User: The target is a bacterial peptidyl-prolyl cis-trans isomerase: MPLSESDQPYIKTASGLEYRSLEEGQGEKPEASSTVTVHYMGCFEDGEQFDSSYDRDEPTTFPLSGVIPGWTEGLQLMSSGSKYQFRIPYDLGYGEAGYSGVIPPKATLYFEIELISFK

The starting minibinder is: SEEEREQRRIARLSDIEAAFARALLKEKPEYLDEEMRRWIEEIERLYEQFKATDDPDRRRELHRKKQSLFIALGRKIPFPIFYMLYQRVDKELQ

Predicted structure:
């Protein structure tokens, strides 16, 4: 599944994380200690998808404290019902080393993330 | 030496792979199908053989086989779950 089309520019945070909103939800936002439930797709800069919860037809639930720094920061920008796109530089992802056979070294990662709920 | 550094590297990776497979089996069985369960079993078997030998060539061979299965296993679970388990295991083994 490719990223949704958007002509909005990415906004860069102080960490170097880049994001843009496709759809805004309402209400409170998760904290770094929150457990979140999301739908997501992830792809490389060339558009090759490496994972998608949509392909499994099931959202994924996990603590924000246990994921890559770009996700920890990025999801805290979102209210429930929001859908954002992220461009995550490798220092906020899997770093210079990457993850052998799955994520290349120094990979920039693109995500489209739908925040369903958090607690 | 270069060989000593390589042997330390593959030993650490082997420890991580085995610990990850055990954590996945214990904590996230809902992600496992029969094929993945067979891969976990094989990783454990190869890891025991790895620990039982001092031969560098045999250790490299066992490492290659375990790593291939580990990569296949990792590709079948959600990325945030994989990262969470791997990071925790890596930290616990330092």
């Amino acid at each position: 599944m490719p990223l949704s089309e958007s002509d909005q520019p990415y906004i860069k945070t102080a960490s170097g994380l880049e994001y843009r909103s496709l759809e805004e939800g309402q209400g409170e936002k998760p904290e770094a200690s929150s457990t979140v439930t999301v739908h997501y797709m992830g792809c490389f800069e060339d558009g090759e998808q490496f994972d998608s919860s949509y392909d499994r037809d099931e959202p994924t639930t996990f603590p924000l404290s246990g994921v890559i720094p770009g996700w920890t920061e990025g999801l805290q920008l979102m209210s429930s019902g929001s859908k954002y796109q992220f461009r995550i530089p490798y220092d906020l992802g899997y770093g210079e080393a990457g993850y052998s056979g799955v994520i290349p070294p120094k990979a920039t990662l693109y995500f489209e993330i739908e925040l369903i709920s958090f607690k | 030496s270069e060989e000593e550094r390589e042997q330390r590297r593959i030993a650490r990776l082997s420890d991580i792979e085995a610990a990850f497979a055990r954590a996945l089996l214990k904590e996230k069985p809902e992600y496992l199908d029969e094929e993945m369960r067979r891969w976990i079993e094989e990783i454990e078997r190869l890891y025991e053989q790895f620990k039982a030998t001092d031969d560098p060539d045999r250790r490299r061979e066992l490492h290659r086989k375990k790593q291939s299965l580990f990569i296949a296993l990792g590709r079948k679970i959600p990325f945030p779950i994989f990262y969470m388990l791997y990071q925790r295991v890596d930290k616990e083994l330092q």

Model: Every structure and outcome here is computed by a prediction model, with nothing measured in a lab.

User: The first candidate swaps binder Phe70 to Met and Pro78 to Glu. Phe70, in helix 3, rests against target Tyr99, and Pro78, in a loop, against target Arg56. Is this predicted to be a better binder than the start?

Model: No, it is predicted to be far poorer, so the start remains the current lead. The model cannot place it reliably on the target. Losing an aromatic contact or loosening the loop could be responsible, but the swaps cannot be separated.

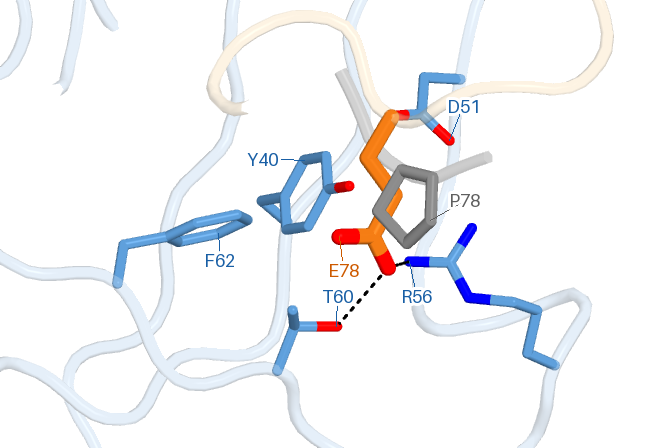
Binder Pro78 to Glu near target Arg56 and Thr60, with the old side chain gray, the new one orange and target residues blue. In every panel, a dashed line is a polar contact in that particular model; the text goes by what most predictions agree on, which may be fewer bonds.

User: Next are Phe79 to Asn and Pro80 to Val, in helix 4. Phe79 touches target Phe50, Asp51, Tyr94 and Ile103, and its backbone hydrogen-bonds to Tyr40 and Asp51. Pro80 meets target Tyr40, Phe62 and Trp71. Does modelled affinity improve?

Model: No, it is greatly diminished, and no dependable pose emerges. Both rings sit among aromatic target residues, which probably suit a small, polar asparagine poorly, though either swap could contribute.

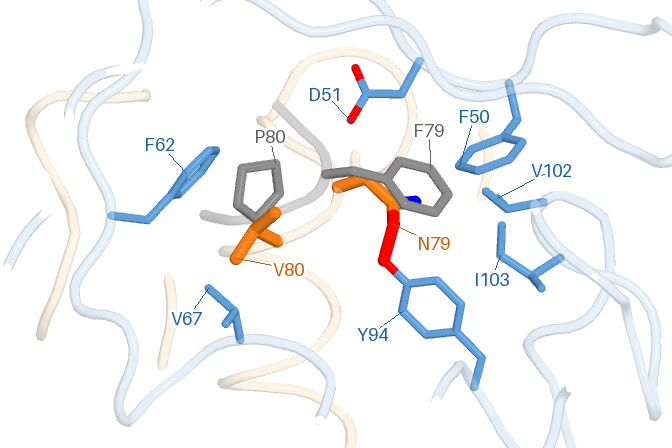
Binder Phe79 to Asn and Pro80 to Val, near target Phe50, Phe62 and Tyr94.

User: Take Pro80 to Val alone, at that contact with target Tyr40, Phe62 and Trp71. Is the predicted binding stronger or weaker?

Model: Weaker, again with an uncertain placement. Valine is also nonpolar, so the pocket seems to favor proline's compact ring or the backbone shape it imposes.

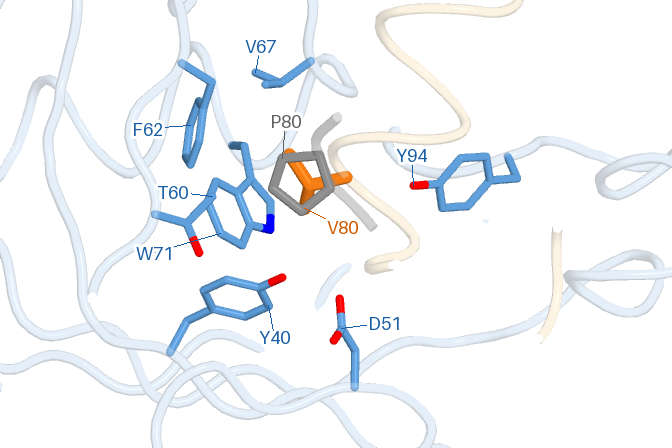
Binder Pro80 to Val among target Tyr40, Phe62 and Trp71.

User: Binder Arg75, in helix 3, hydrogen-bonds to the backbone of target Gly101. Should I expect Arg75 to Asn to boost binding?

Model: No, expect a decline. There is no trustworthy pose to inspect, but asparagine may be too short to reach that target loop.

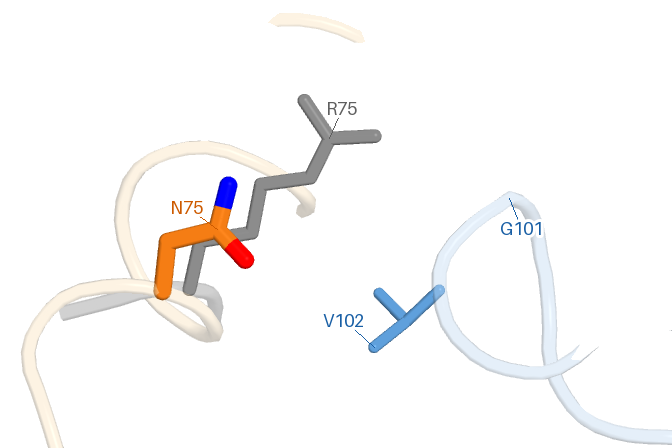
Binder Arg75 to Asn beside target Gly101 and Val102.

User: In helix 4, Tyr83 lies against target Gly66, Val67, Ile68 and Tyr94, while binder Gln87 only grazes Gly66. Is the computed effect of Tyr83 to Met with Gln87 to Leu positive, negative or null?

Model: Positive, and this candidate becomes the current lead. Met83 touches target Val67, Ile68, Tyr94 and now Trp71, while Leu87 reaches target Val67, Ile68 and Tyr99. Binder Phe70 moves from target Tyr99 to Ser100 and Val102. Together, the new side chains probably cover the hydrophobic patch more fully.

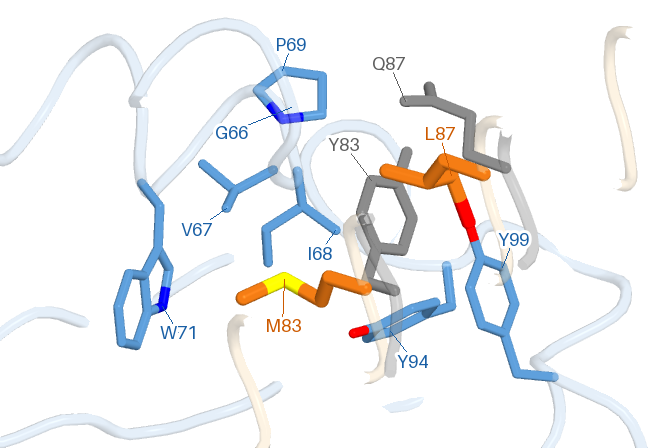
Binder Tyr83 to Met and Gln87 to Leu, near target Val67, Ile68, Trp71 and Tyr99.

User: Now Met83 to Glu, replacing the side chain against target Val67, Ile68, Trp71 and Tyr94. Is this modelled as a better binder than the current lead?

Model: No, as a poorer one, so Met83 stays. Glu83 loses target Trp71 while keeping the other neighbors, and binder Phe70 and Phe82 lose target Val102. Burying a negative charge in such nonpolar surroundings is likely costly.

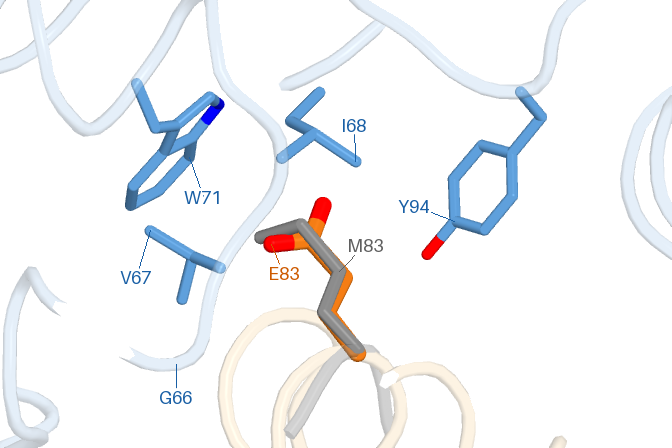
Binder Met83 to Glu near target Val67, Ile68, Trp71 and Tyr94.

User: Binder Leu87 covers target Val67, Ile68 and Tyr99. Does Leu87 to Ser show enhanced predicted affinity?

Model: No, diminished. Ser87 makes no consistent contact with the target, and binder Phe70 and Phe82 again lose target Val102. Serine is probably too short to span the gap.

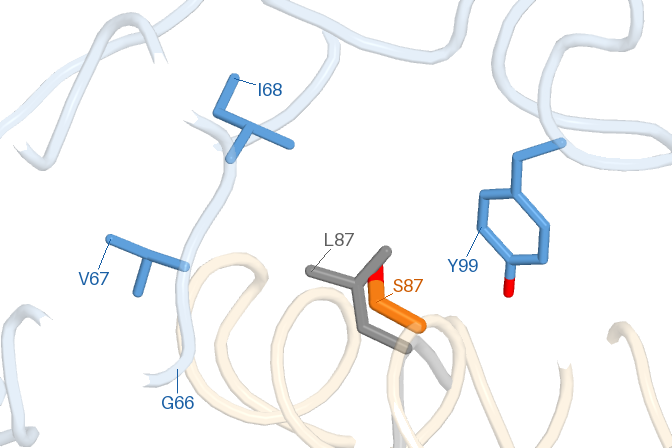
Binder Leu87 to Ser near target Val67, Ile68 and Tyr99.

User: This candidate combines Tyr86 to Lys and Leu87 to Lys. Tyr86, also in helix 4, touches target Tyr99 and Ser100, and Leu87 touches target Val67, Ile68 and Tyr99. Is it modelled as a stronger binder or a weaker one?

Model: A stronger one, and both swaps join the current lead. Lys86 lies along target Tyr94 and Tyr99. Lys87 touches target Gly66 and hydrogen-bonds to the backbone of Ser65. Binder Ile16, Phe20 and Phe70 also gain contact with target Tyr99. Lysine's long chain and polar tip may suit these loops, but neither swap can take the credit alone.

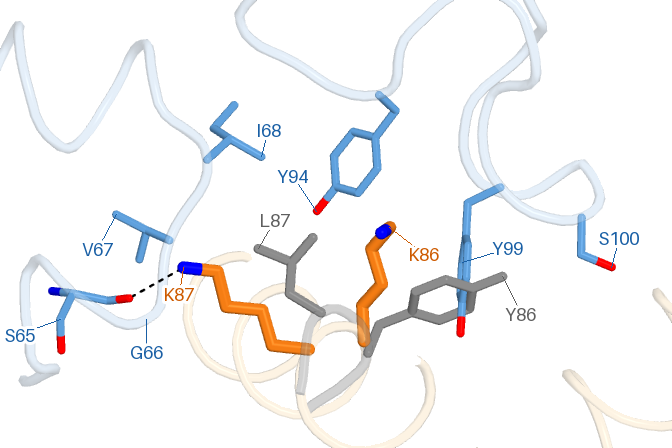
Binder Tyr86 to Lys and Leu87 to Lys, near target Ser65, Gly66, Tyr94 and Tyr99.

User: Binder Ile71, in helix 3, contacts target Gly101 and Val102, and Pro80 sits against target Tyr40, Thr60, Phe62 and Trp71. Should I expect a boost from Ile71 to Val with Pro80 to Arg?

Model: No, expect a steep decline, with no reliable bound arrangement. A long, charged arginine probably fits the proline's aromatic pocket badly, consistent with valine's earlier decline there, although shortening Ile71 may add to the loss.

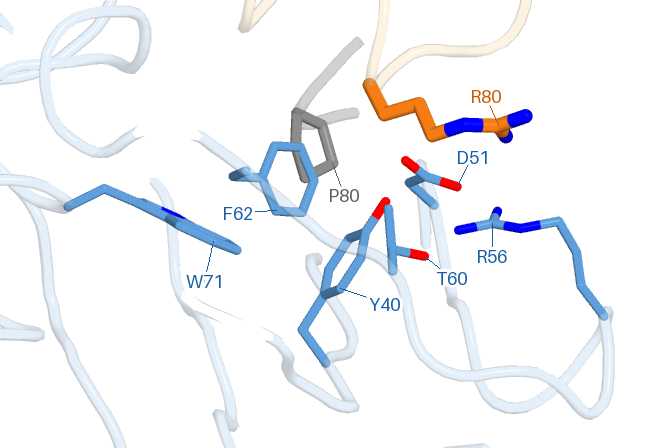
Binder Pro80 to Arg among target Tyr40, Thr60, Phe62 and Trp71.

User: Binder Ile16, in helix 1, leans on target Tyr99. Is the predicted effect of Ile16 to Leu positive, negative or null?

Model: Null, so Ile16 stays. Leu16 only brushes target Tyr99, which suggests that close packing from this position matters little.

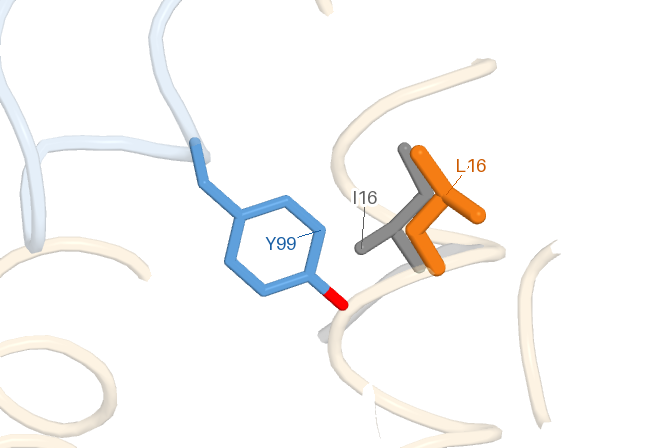
Binder Ile16 to Leu beside target Tyr99.

User: Next is Lys86 to Gly, removing the side chain that lies along target Tyr94 and Tyr99. Is that predicted to be a better binder?

Model: Yes, far better, and it becomes the current lead. The Gly86 backbone hydrogen-bonds to target Tyr99, and binder Phe79 trades target Ile103 for Trp71. Having no side chain here probably lets the target's tyrosine settle close against helix 4.

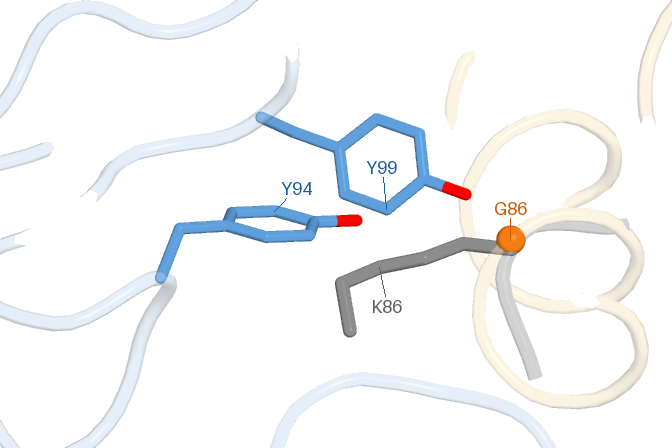
Binder Lys86 to Gly near target Tyr94 and Tyr99.

User: Binder Phe82, in helix 4, contacts target Tyr94, Tyr99 and Val102. Does Phe82 to Ala enhance computed affinity?

Model: No, it falls sharply. Ala82 has no lasting target contact, and helix 3 loses some packing too, including binder Ile71 against target Val102. The phenyl ring likely fills a space that a methyl group cannot, and may steady the target's loop.

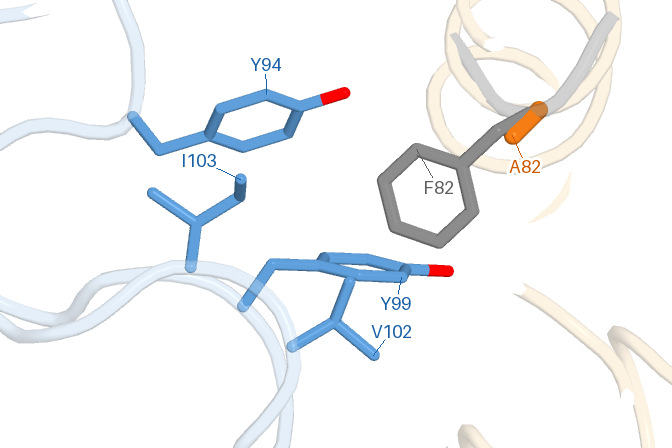
Binder Phe82 to Ala near target Tyr94, Tyr99 and Val102.

User: Binder Leu13, in helix 1, touches target Ser100. Does Leu13 to Thr make predicted binding stronger or weaker?

Model: Neither, it comes out equivalent, and Leu13 stays. Thr13 still touches target Ser100, although binder Glu17 loses its hydrogen bond to that serine. That bond appears dispensable.

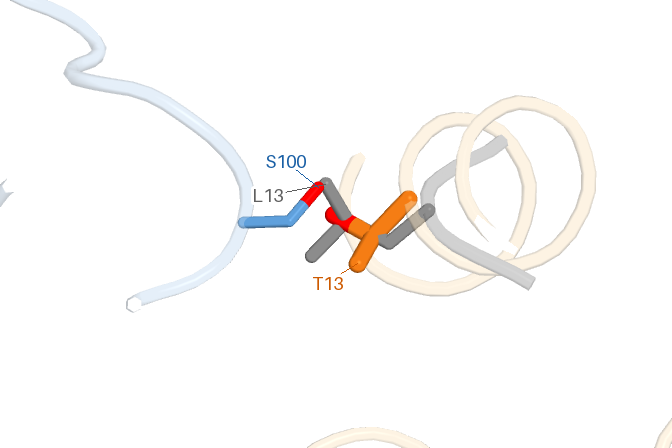
Binder Leu13 to Thr beside target Ser100.

User: Binder Asp90, in helix 4, touches and hydrogen-bonds to target Tyr99. Should I expect Asp90 to Trp to boost binding?

Model: No, expect about the same, so Asp90 stays. Trp90 merely skims target Tyr99, without the hydrogen bond. This position probably lies at the rim and contributes little.

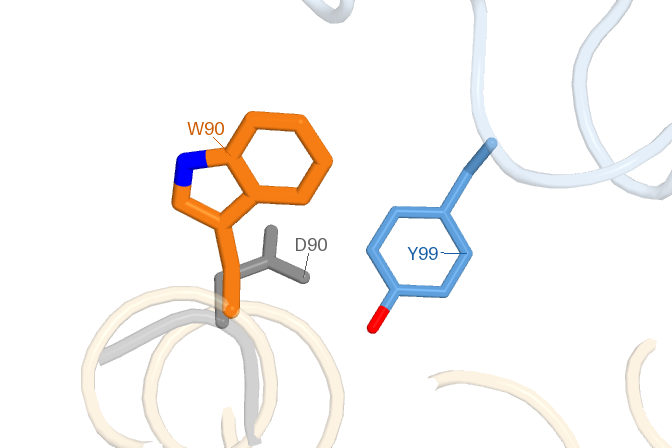
Binder Asp90 to Trp beside target Tyr99.

User: Consider Phe70 to Trp with Gly86 to Met. Phe70 touches target Tyr99, Ser100 and Val102, and Gly86 has its backbone bond to target Tyr99. Is the modelled effect positive, negative or null?

Model: Strongly negative, and the binder shifts on the target. Trp70 now meets target Pro63, Ser65 and Gly66, hydrogen-bonding to Ser65, while Met86 meets target Phe62 and Pro63. Helix 1 loses contacts with target Tyr99 and Ser100. Added bulk at either position may crowd out that loop.

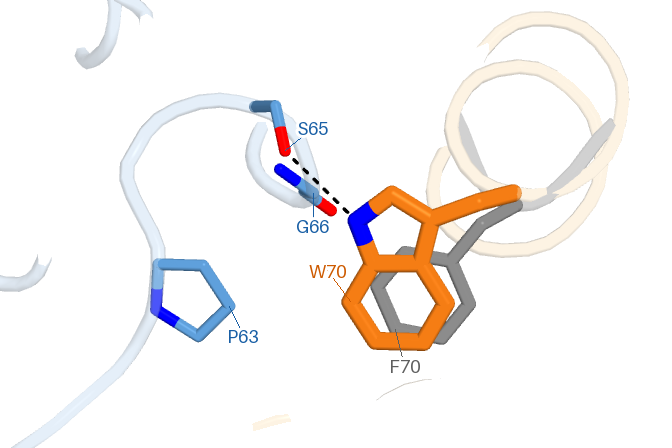
Binder Phe70 to Trp near target Pro63, Ser65 and Gly66, with the old binder laid onto the new pose.

User: What about Phe70 to Asn alone, replacing the ring against target Tyr99, Ser100 and Val102? Is it a better binder in the prediction?

Model: No, a poorer one. Asn70 hydrogen-bonds to target Ser100, but the ring's packing is gone, and binder Leu13, Glu17 and Phe20 lose contacts with the same loop. A polar bond apparently cannot replace that broad nonpolar surface.

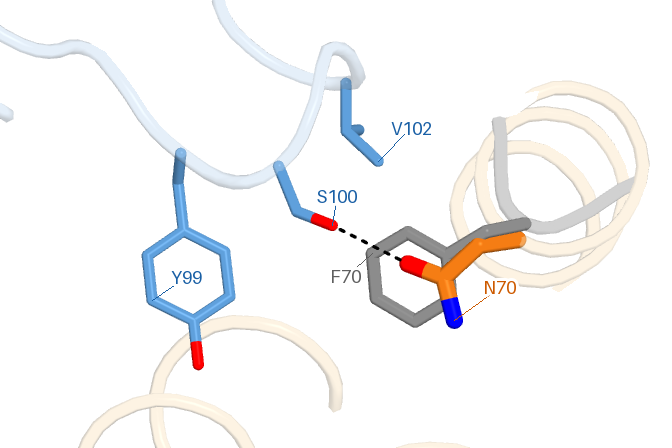
Binder Phe70 to Asn near target Tyr99, Ser100 and Val102.

User: Now Phe70 to Ile with Pro78 to Asp. Phe70 has those same contacts, and Pro78 rests on target Arg56. Is predicted affinity enhanced?

Model: No, it is much diminished. Asp78 forms a salt bridge with target Arg56 and a hydrogen bond with Thr60, but Ile70 scarcely reaches target Ser100 and Val102, and binder Arg75 loses its bond to the Val102 backbone. Lost packing or a more flexible binder loop may outweigh the new polar contacts.

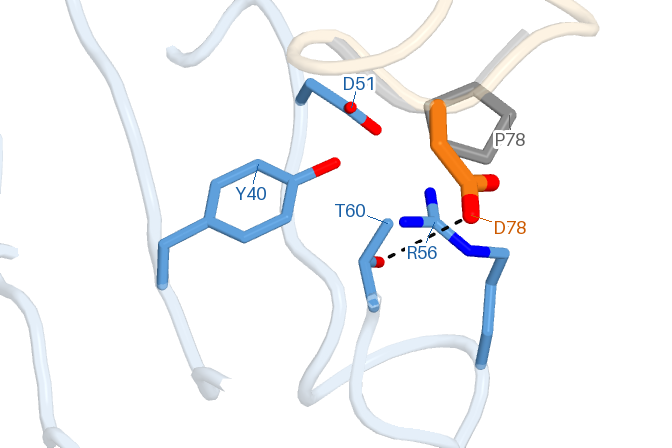
Binder Pro78 to Asp near target Arg56 and Thr60.

User: Which design comes out best, and what does this target want from a binder?

Model: The best carries Tyr83 to Met, Tyr86 to Gly and Gln87 to Lys, and is predicted to bind far better than the start: SEEEREQRRIARLSDIEAAFARALLKEKPEYLDEEMRRWIEEIERLYEQFKATDDPDRRRELHRKKQSLFIALGRKIPFPIFMMLGKRVDKELQ

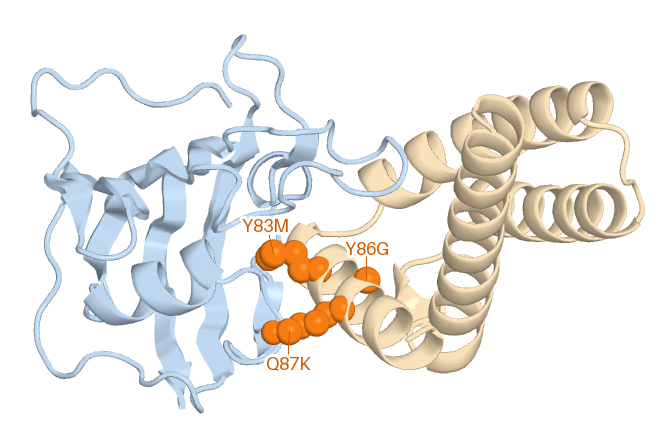
The final complex, with the target pale blue, the binder pale orange and side chains that differ from the start as orange spheres.

The predictions favor a nonpolar core on binder helix 4. Phe79 and Pro80 occupy the aromatic pocket around target Tyr40 and Trp71, with the Phe79 backbone bonded to target Tyr40 and Asp51, although Phe79 is never swapped alone. Binder position 82 does best with its ring, and 83 with methionine against target Val67, Ile68 and Trp71.

Around that core, they favor room for target Tyr99, provided by glycine at binder position 86, while binder Phe70 and the long Arg75 hold the same target loop. Position 87 seems to need reach: leucine beats serine, and lysine, introduced alongside another swap, finds the target's backbone. Binder positions 13, 16 and 90 tolerate the swaps tried, without gain.

The predictions argue against replacing Pro80, shrinking Phe82 or Arg75, putting a negative charge at 83, or placing a small polar residue at 70 or 87. Replacing Pro78 and adding bulk at 70 and 86 also look unfavorable, though that evidence comes from paired swaps. In these models, a new hydrogen bond or salt bridge is no guarantee of a gain when packing is lost with it.